The target was cytidine deaminase, with this sequence: MKEEGLIGAAIEARLKAYAPHSKFKVGAALLTEDGRIFTGCNVENSSYGLSICAERVAVVKAVSEGCTRFTDLVLVADCEGICTPCGACRQVLFEFNQNMNITMLNLRGGKLEATVRELLPEAFELDH

The starting nanobody, numbered sequentially rather than by an antibody scheme, was: QVQLVESGGGLVQAGGSLRLSCAASGFDFSDYHMAWFRRAPGKEREFVAAIYRVPSVTLYTDSVKGRFTISRDHAKNTVSLQMNSLRPEDTAVYYCAAISVQYLVHKEEDYDYWGQGTRVTVSA

In silico complex, binder last:
């Protein structure tokens, strides 16, 4: 039930995506350790470097409300292949939980499951 | 002031159908996911089905998939549960409930509003 509930939240969030340039809409649902859901959708900018991906929107919303411990993320997009986080967003997720479970759906029957570490095996870290 | 009022319960023979309805008032219906739960005699209340704010997004417990259909009507502030191919184990009091979008729809403890319930009895 947990995974299915997060998928539903991500699908609903995707419908609000602001993607007038690419028309590519992504939804995200982020589950916190204490059982709250933070959703996000991509927000494009004419300068694509200023665009914000769905999963990053979900993370910054959660952090802004004081939640920094995440256990699960679901991403959904309507595409032929599996839409995975870009390298920058993988690094953002890695900051919070290398073992976060990520479920990625293409809304056409395709599904990929991985941890953040599996998607970014050579992540950048600041050691002390 | 918040009200969820279920109707449509009753007695039906196994293999039959019933349609439950829930009328919502006193809150912004469009801000909530809606669900049906049920409590069988001697058992704890369990999740049956949910429908998200976007009506095309639904979730069902395994025992009712393919037999039950949840729907909602934003204009009438109603949620419905069409129950087909009923079995004796579907005998329960059925409750309509509303939950904020920030919570998992199957978690009973996170629901904000509950109806009084409507009794469904399925005879062998």
């Amino acid at each position: 039930m947990k995974e299915e509930g997060l998928i539903g939240a991500a699908i609903e969030a995707r419908l609000k995506a602001y993607a007038p340039h690419s028309k590519f809409k992504v939804g995200a649902a982020l589950l916190t350790e204490d059982g709250r859901i933070f959703t996000g959708c991509n927000v494009e900018n004419s300068s694509y470097g200023l665009s914000i991906c769905a999963e990053r929107v979900a993370v910054v919303k959660a952090v802004s409300e004081g939640c920094t411990r995440f256990t699960d993320l679901v991403l959904v997009a309507d595409c032929e292949g599996i839409c995975t986080p870009c390298g920058a967003c993988r690094q953002v997720l890695f900051e919070f939980n290398q073992n976060m479970n990520i479920t990625m759906l293409n809304l056409r029957g395709g599904k990929l499951e991985a941890t953040v570490r599996e998607l970014l095996p050579e992540a950048f870290e600041l050691d002390h | 002031q918040v009200q969820l009022v279920e109707s449509g319960g009753g007695l039906v023979q196994a293999g039959g159908s019933l349609r439950l309805s829930c009328a919502a008032s006193g809150f912004d219906f469009s801000d909530y996911h809606m669900a049906w739960f049920r409590r069988a005699p001697g058992k704890e209340r369990e999740f049956v089905a949910a429908i998200y704010r976007v009506p095309s997004v639904t979730l069902y417990t395994d025992s009712v998939k393919g037999r039950f259909t949840i729907s909602r009507d934003h204009a009438k502030n109603t949620v419905s549960l069409q129950m087909n191919s009923l079995r004796p184990e579907d005998t329960a009091v059925y409750y309509c409930a509303a939950i904020s979008v920030q919570y998992l729809v199957h978690k009973e403890e996170d629901y904000d509003y509950w109806g009084q319930g409507t009794r469904v009895t399925v005879s062998a």

All structures and binding outcomes here are computational predictions, and none was measured.

## Round 1: H106D

Taken on its own, H106D was predicted to strongly disfavor binding. The CDR3 histidine had rested against M1 and K2 at the target's N-terminus, and with aspartate the complex could no longer be modelled with confidence. An acid beside a lysine can look attractive, but aspartate is short and costly to strip of water, so it may have fitted poorly beside the methionine. The starting design remained the running best.

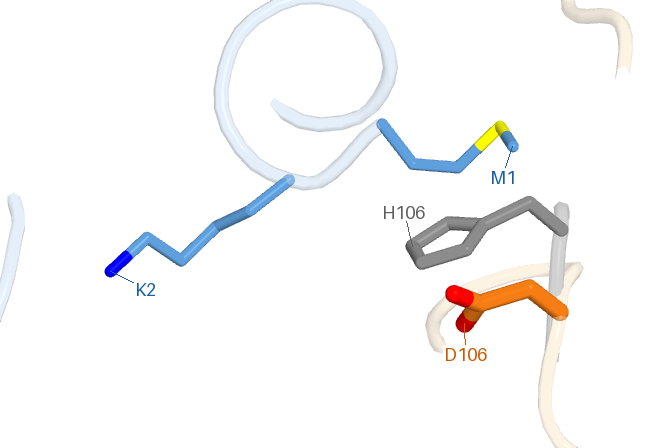
H106D is shown beside target M1 and K2, with the old side chain in gray, the new one in orange and target residues in blue. These views use one predicted model apiece and draw its polar contacts as dashes; some don't hold up in repeat predictions, and the text doesn't count them.

## Round 2: V54R

After V54R, the predicted affinity for the target was much lower. In CDR2, V54 had hydrogen-bonded through its backbone to target E12 and leaned on E12 and L15. The arginine variant gave no reliable pose and was dropped. Binder R53 already sat close to target K16, so another long, positive side chain may have added repulsion or crowding.

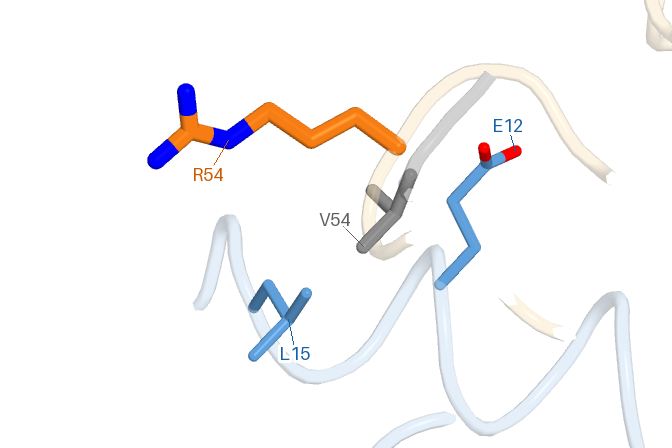
V54R is laid onto the earlier design's pose, next to target E12 and L15.

## Round 3: V54Y

V54Y was computed to be highly unfavorable for binding. Where the compact valine had fitted against target E12 and L15, tyrosine left the nanobody's placement uncertain. Tyrosine is uncharged, so charge could not be the whole story at this position, and a bulky ring may be awkward against this stretch of helix. Valine stayed.

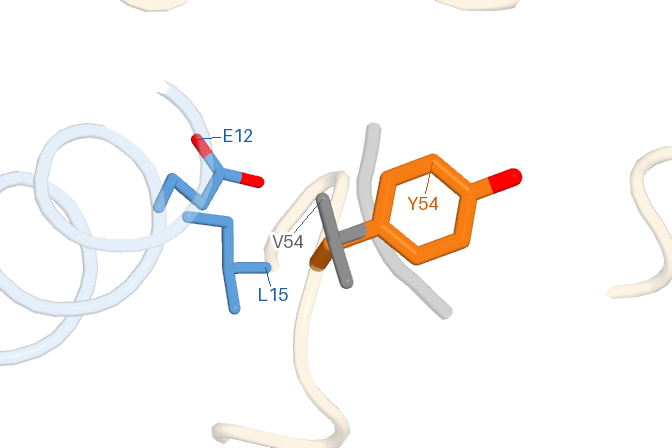
V54Y is shown with target E12 and L15.

## Round 4: V54E

Versus the running best, V54E was predicted to bind better. Glutamate kept the backbone hydrogen bond to target E12 and the packing against E12 and L15, so the direct contacts did not explain the gain. One possibility is longer-range electrostatics, with a negative charge easing the repulsion between binder R53 and target K16. V54E was carried forward.

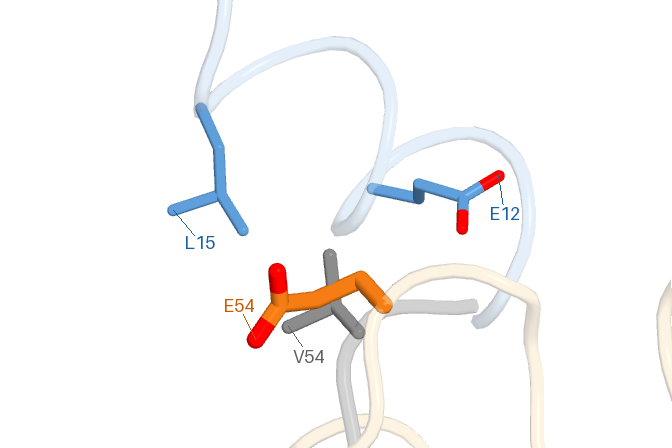
V54E is shown with target E12 and L15.

## Round 5: Y52I

Y52I was flagged in the prediction as probably much looser than the running best. The CDR2 tyrosine had hydrogen-bonded to the backbone of target G5 and lain over G8 and A9. Such small residues leave a flat patch on a helix, which suits an aromatic ring. Isoleucine has neither ring nor hydroxyl, which likely explains why no convincing complex emerged. Y52 was retained.

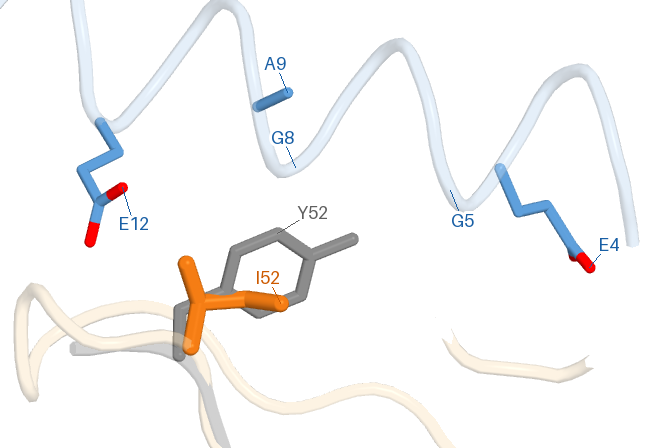
Y52I is laid onto the earlier design's pose, with target E4, G5, G8, A9 and E12.

## Round 6: H106L

By itself, H106L appeared in the model to weigh heavily against binding. The histidine's packing with target M1 and K2 gave way to an uncertain pose, and the edit was discarded. Leucine is normally a good neighbor for methionine, so this suggested that hydrophobicity alone could not stand in for histidine's shape or polarity.

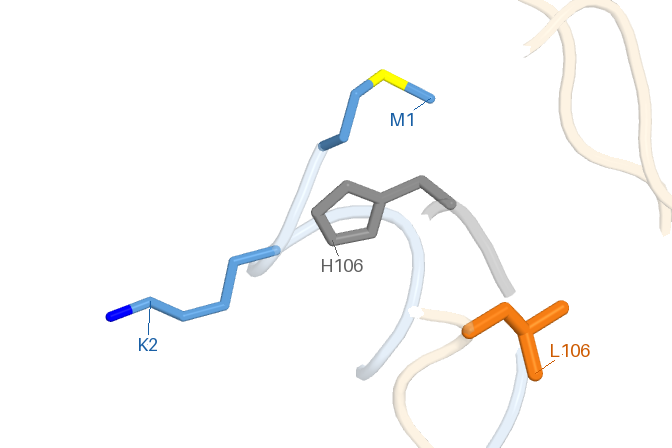
H106L is overlaid on the earlier design's pose, beside target M1 and K2.

## Round 7: E54R + L104A

After E54R + L104A, the expected affinity was far lower, and neither edit was kept. L104 in CDR3 had nestled among target G5, L6, L31 and I37, a hydrophobic patch between helix and strands, while binder E54 had touched E12 and L15. The variant had no dependable pose. Alanine would probably leave that patch underfilled, but arginine at binder position 54 had already done badly alone, so the cost of L104A could not be separated out.

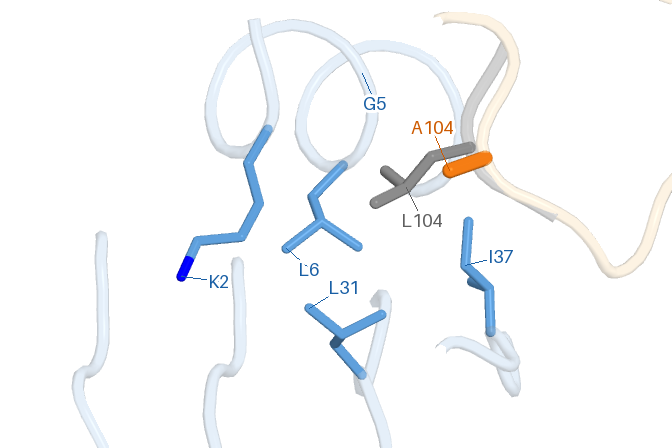
L104A is laid onto the earlier design's pose, among target K2, G5, L6, L31 and I37.

## Round 8: E54Y + Q102F

E54Y + Q102F was modelled as very unfavorable for binding. Binder Y54 preserved the contacts with target E12 and L15 and also reached K16. In CDR3, F102 kept the backbone-to-backbone hydrogen bond with target I37 but traded glutamine's hydrogen bond to R36 for packing against F38. Binder V57 also gained contact with target E12.

These added contacts did not explain the large drop. The earlier V54Y result made the tyrosine a suspect, though this pair could not assign the blame. Both edits were set aside.

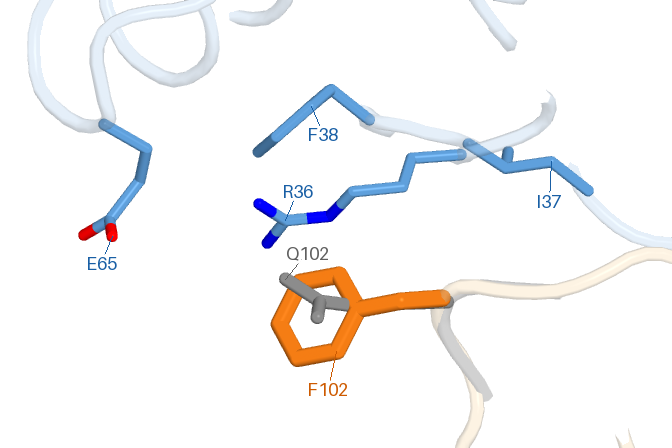
Q102F is shown with target R36, I37, F38 and E65.

## Round 9: Q102V

Compared with the running best, Q102V was predicted to bind far worse. Glutamine had hydrogen-bonded to target R36 and paired its backbone with that of I37, whereas the valine variant could not be placed reliably. Valine can make the same backbone bond in principle, so its branching close to the main chain may have disturbed the fit against the target strand. Q102 stayed.

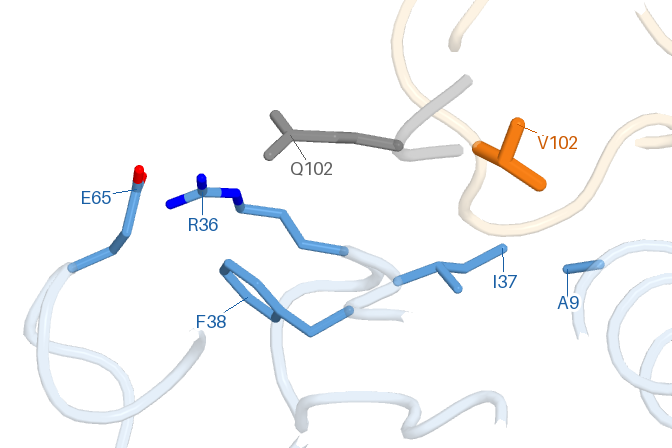
Q102V is overlaid on the earlier design's pose, with target A9, R36, I37, F38 and E65.

## Round 10: H106F

H106F came out of the calculation as probably far looser than the running best. Phenylalanine offered a flat ring, like the histidine that had lain against target M1 and K2, yet no trustworthy pose resulted. Its ring is larger and has no polar nitrogens, and either difference could matter beside a charged chain end. The histidine was kept.

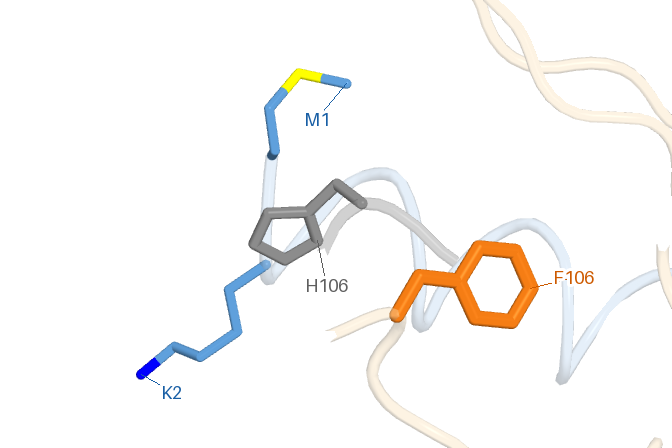
H106F is laid onto the earlier design's pose, beside target M1 and K2.

## Round 11: L59F + H106G

Taken together, L59F + H106G appeared to disfavor binding in the prediction. In CDR2, L59 had contacted target M1 and E4, while F59 held only E4. Binder G106 merely grazed M1 and no longer reached K2. Elsewhere, binder Y103 picked up target G35, and binder Q102 lost its hydrogen bond to R36.

Both edits reduced contact with target M1, so neither could be singled out, and neither was kept. The loss was milder than with aspartate, leucine or phenylalanine at binder position 106, hinting that an ill-fitting side chain there may cost more than a missing one.

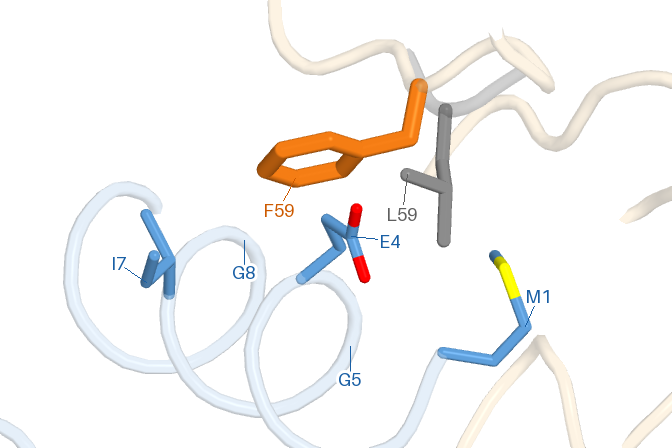
L59F is shown with target M1, E4, G5, I7 and G8.

## Round 12: D110R

After D110R, the predicted affinity was much higher. The CDR3 aspartate had made no lasting contact with the target, but arginine reached a loop and hydrogen-bonded to the backbone of target D34. Binder V57 gained packing against target E12, as did binder Y103 against G35, while the bond between binder Q102 and target R36 disappeared.

Arginine's length probably let the interface extend to this loop. Replacing a negative charge with a positive one near the acidic D34 may also have helped, although no salt bridge was seen. D110R joined V54E in the running best.

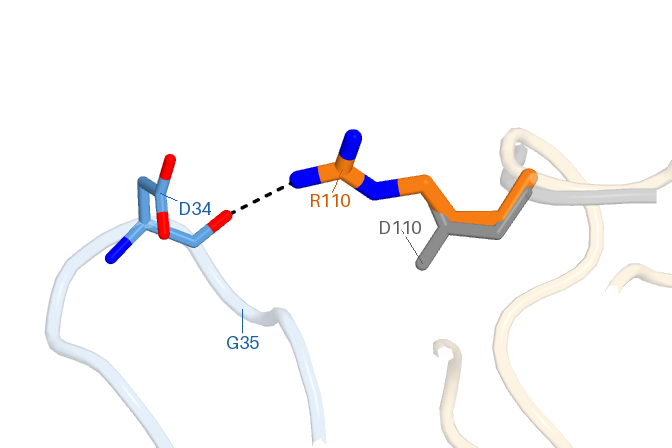
D110R is shown with target D34 and G35.

## Round 13: H33Y + V101P

H33Y + V101P was computed to be favorable for binding. In CDR1, H33 had only brushed target E12, whereas Y33 both packed against it and formed a hydrogen bond. Binder R53 also gained packing and a salt bridge with E12. In CDR3, P101 made only glancing contact with target I37, just as valine had.

The visible changes pointed to the tyrosine, whose long reach and hydroxyl suit a carboxylate. Proline might have helped by stiffening the loop, however, and neither edit was tested alone. Both were carried forward.

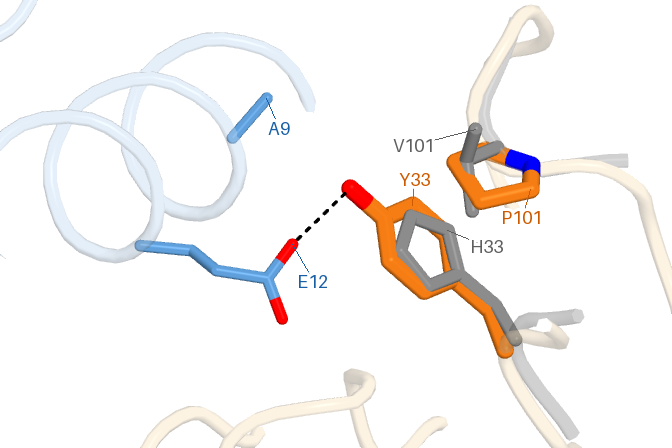
H33Y + V101P is shown with target A9 and E12.

## Round 14: Y103E

Versus the running best, Y103E was expected to bind about equally well. The CDR3 tyrosine had rested on target R36, while glutamate only skimmed G35, R36 and I37. Either the ring's packing was worth little or attraction to the arginine made up for its loss. With no clear gain, Y103 stayed.

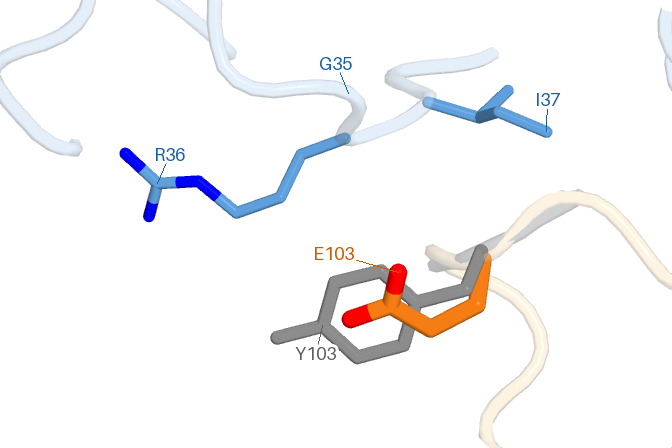
Y103E is shown with target G35, R36 and I37.

## Round 15: Q102Y

Q102Y was flagged as probably indistinguishable from the running best in predicted binding. Tyrosine maintained the backbone pairing with target I37 and added contact with F38, to no evident benefit, so the edit was not adopted. An aromatic ring was therefore tolerated here, which fitted the suspicion about E54Y in round 8, although both the ring and the surrounding design differed.

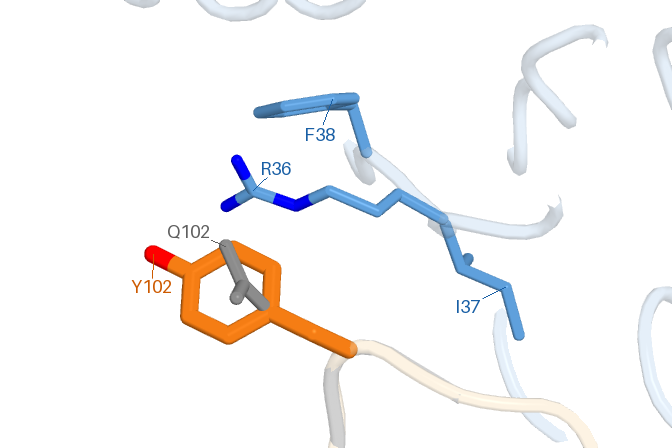
Q102Y is shown with target R36, I37 and F38.

## The overall best and what the target wants

The best design carried H33Y + V54E + V101P + D110R, had a confidently modelled interface and was predicted to bind far better than the start. Its sequence was: QVQLVESGGGLVQAGGSLRLSCAASGFDFSDYYMAWFRRAPGKEREFVAAIYREPSVTLYTDSVKGRFTISRDHAKNTVSLQMNSLRPEDTAVYYCAAISPQYLVHKEERYDYWGQGTRVTVSA

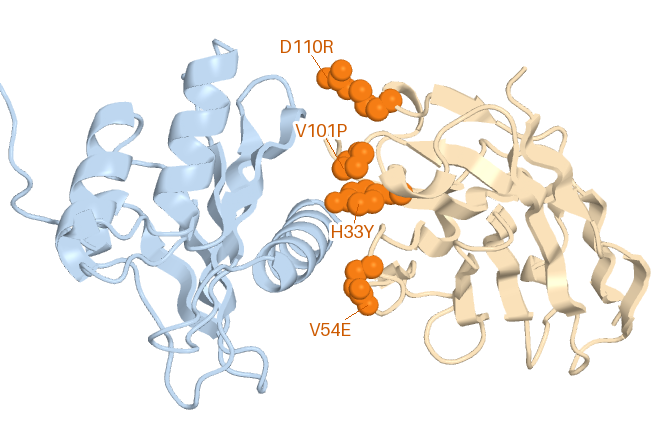
The whole final complex is shown with the target in pale blue, the binder in pale orange and the side chains that differ from the start as orange spheres.

Along the target's first helix, the predictions favored tyrosine at binder position 52 over the flat G5, G8 and A9 surface. They also favored surrounding target E12 with partners: a hydrogen bond from binder Y33, a salt bridge from R53, and backbone bonds from R53 and E54. Glutamate was the best residue tried at position 54.

On the strand side, the favored designs kept the hydrophobic binder L104 against target L6, L31 and I37, and paired the backbone of position 102, as glutamine or tyrosine, with I37. A long hydrogen-bond donor, arginine, at binder position 110 reached the D34 loop and gave the largest predicted gain. Position 103 accepted either tyrosine or glutamate. At the target's N-terminus, binder F47, L59 and H106 covered M1, and no variant that replaced the histidine did as well.

The predictions argued against arginine or tyrosine at binder position 54, against the beta-branched isoleucine at 52 and valine at 102, and against assuming that extra contacts mean a better design.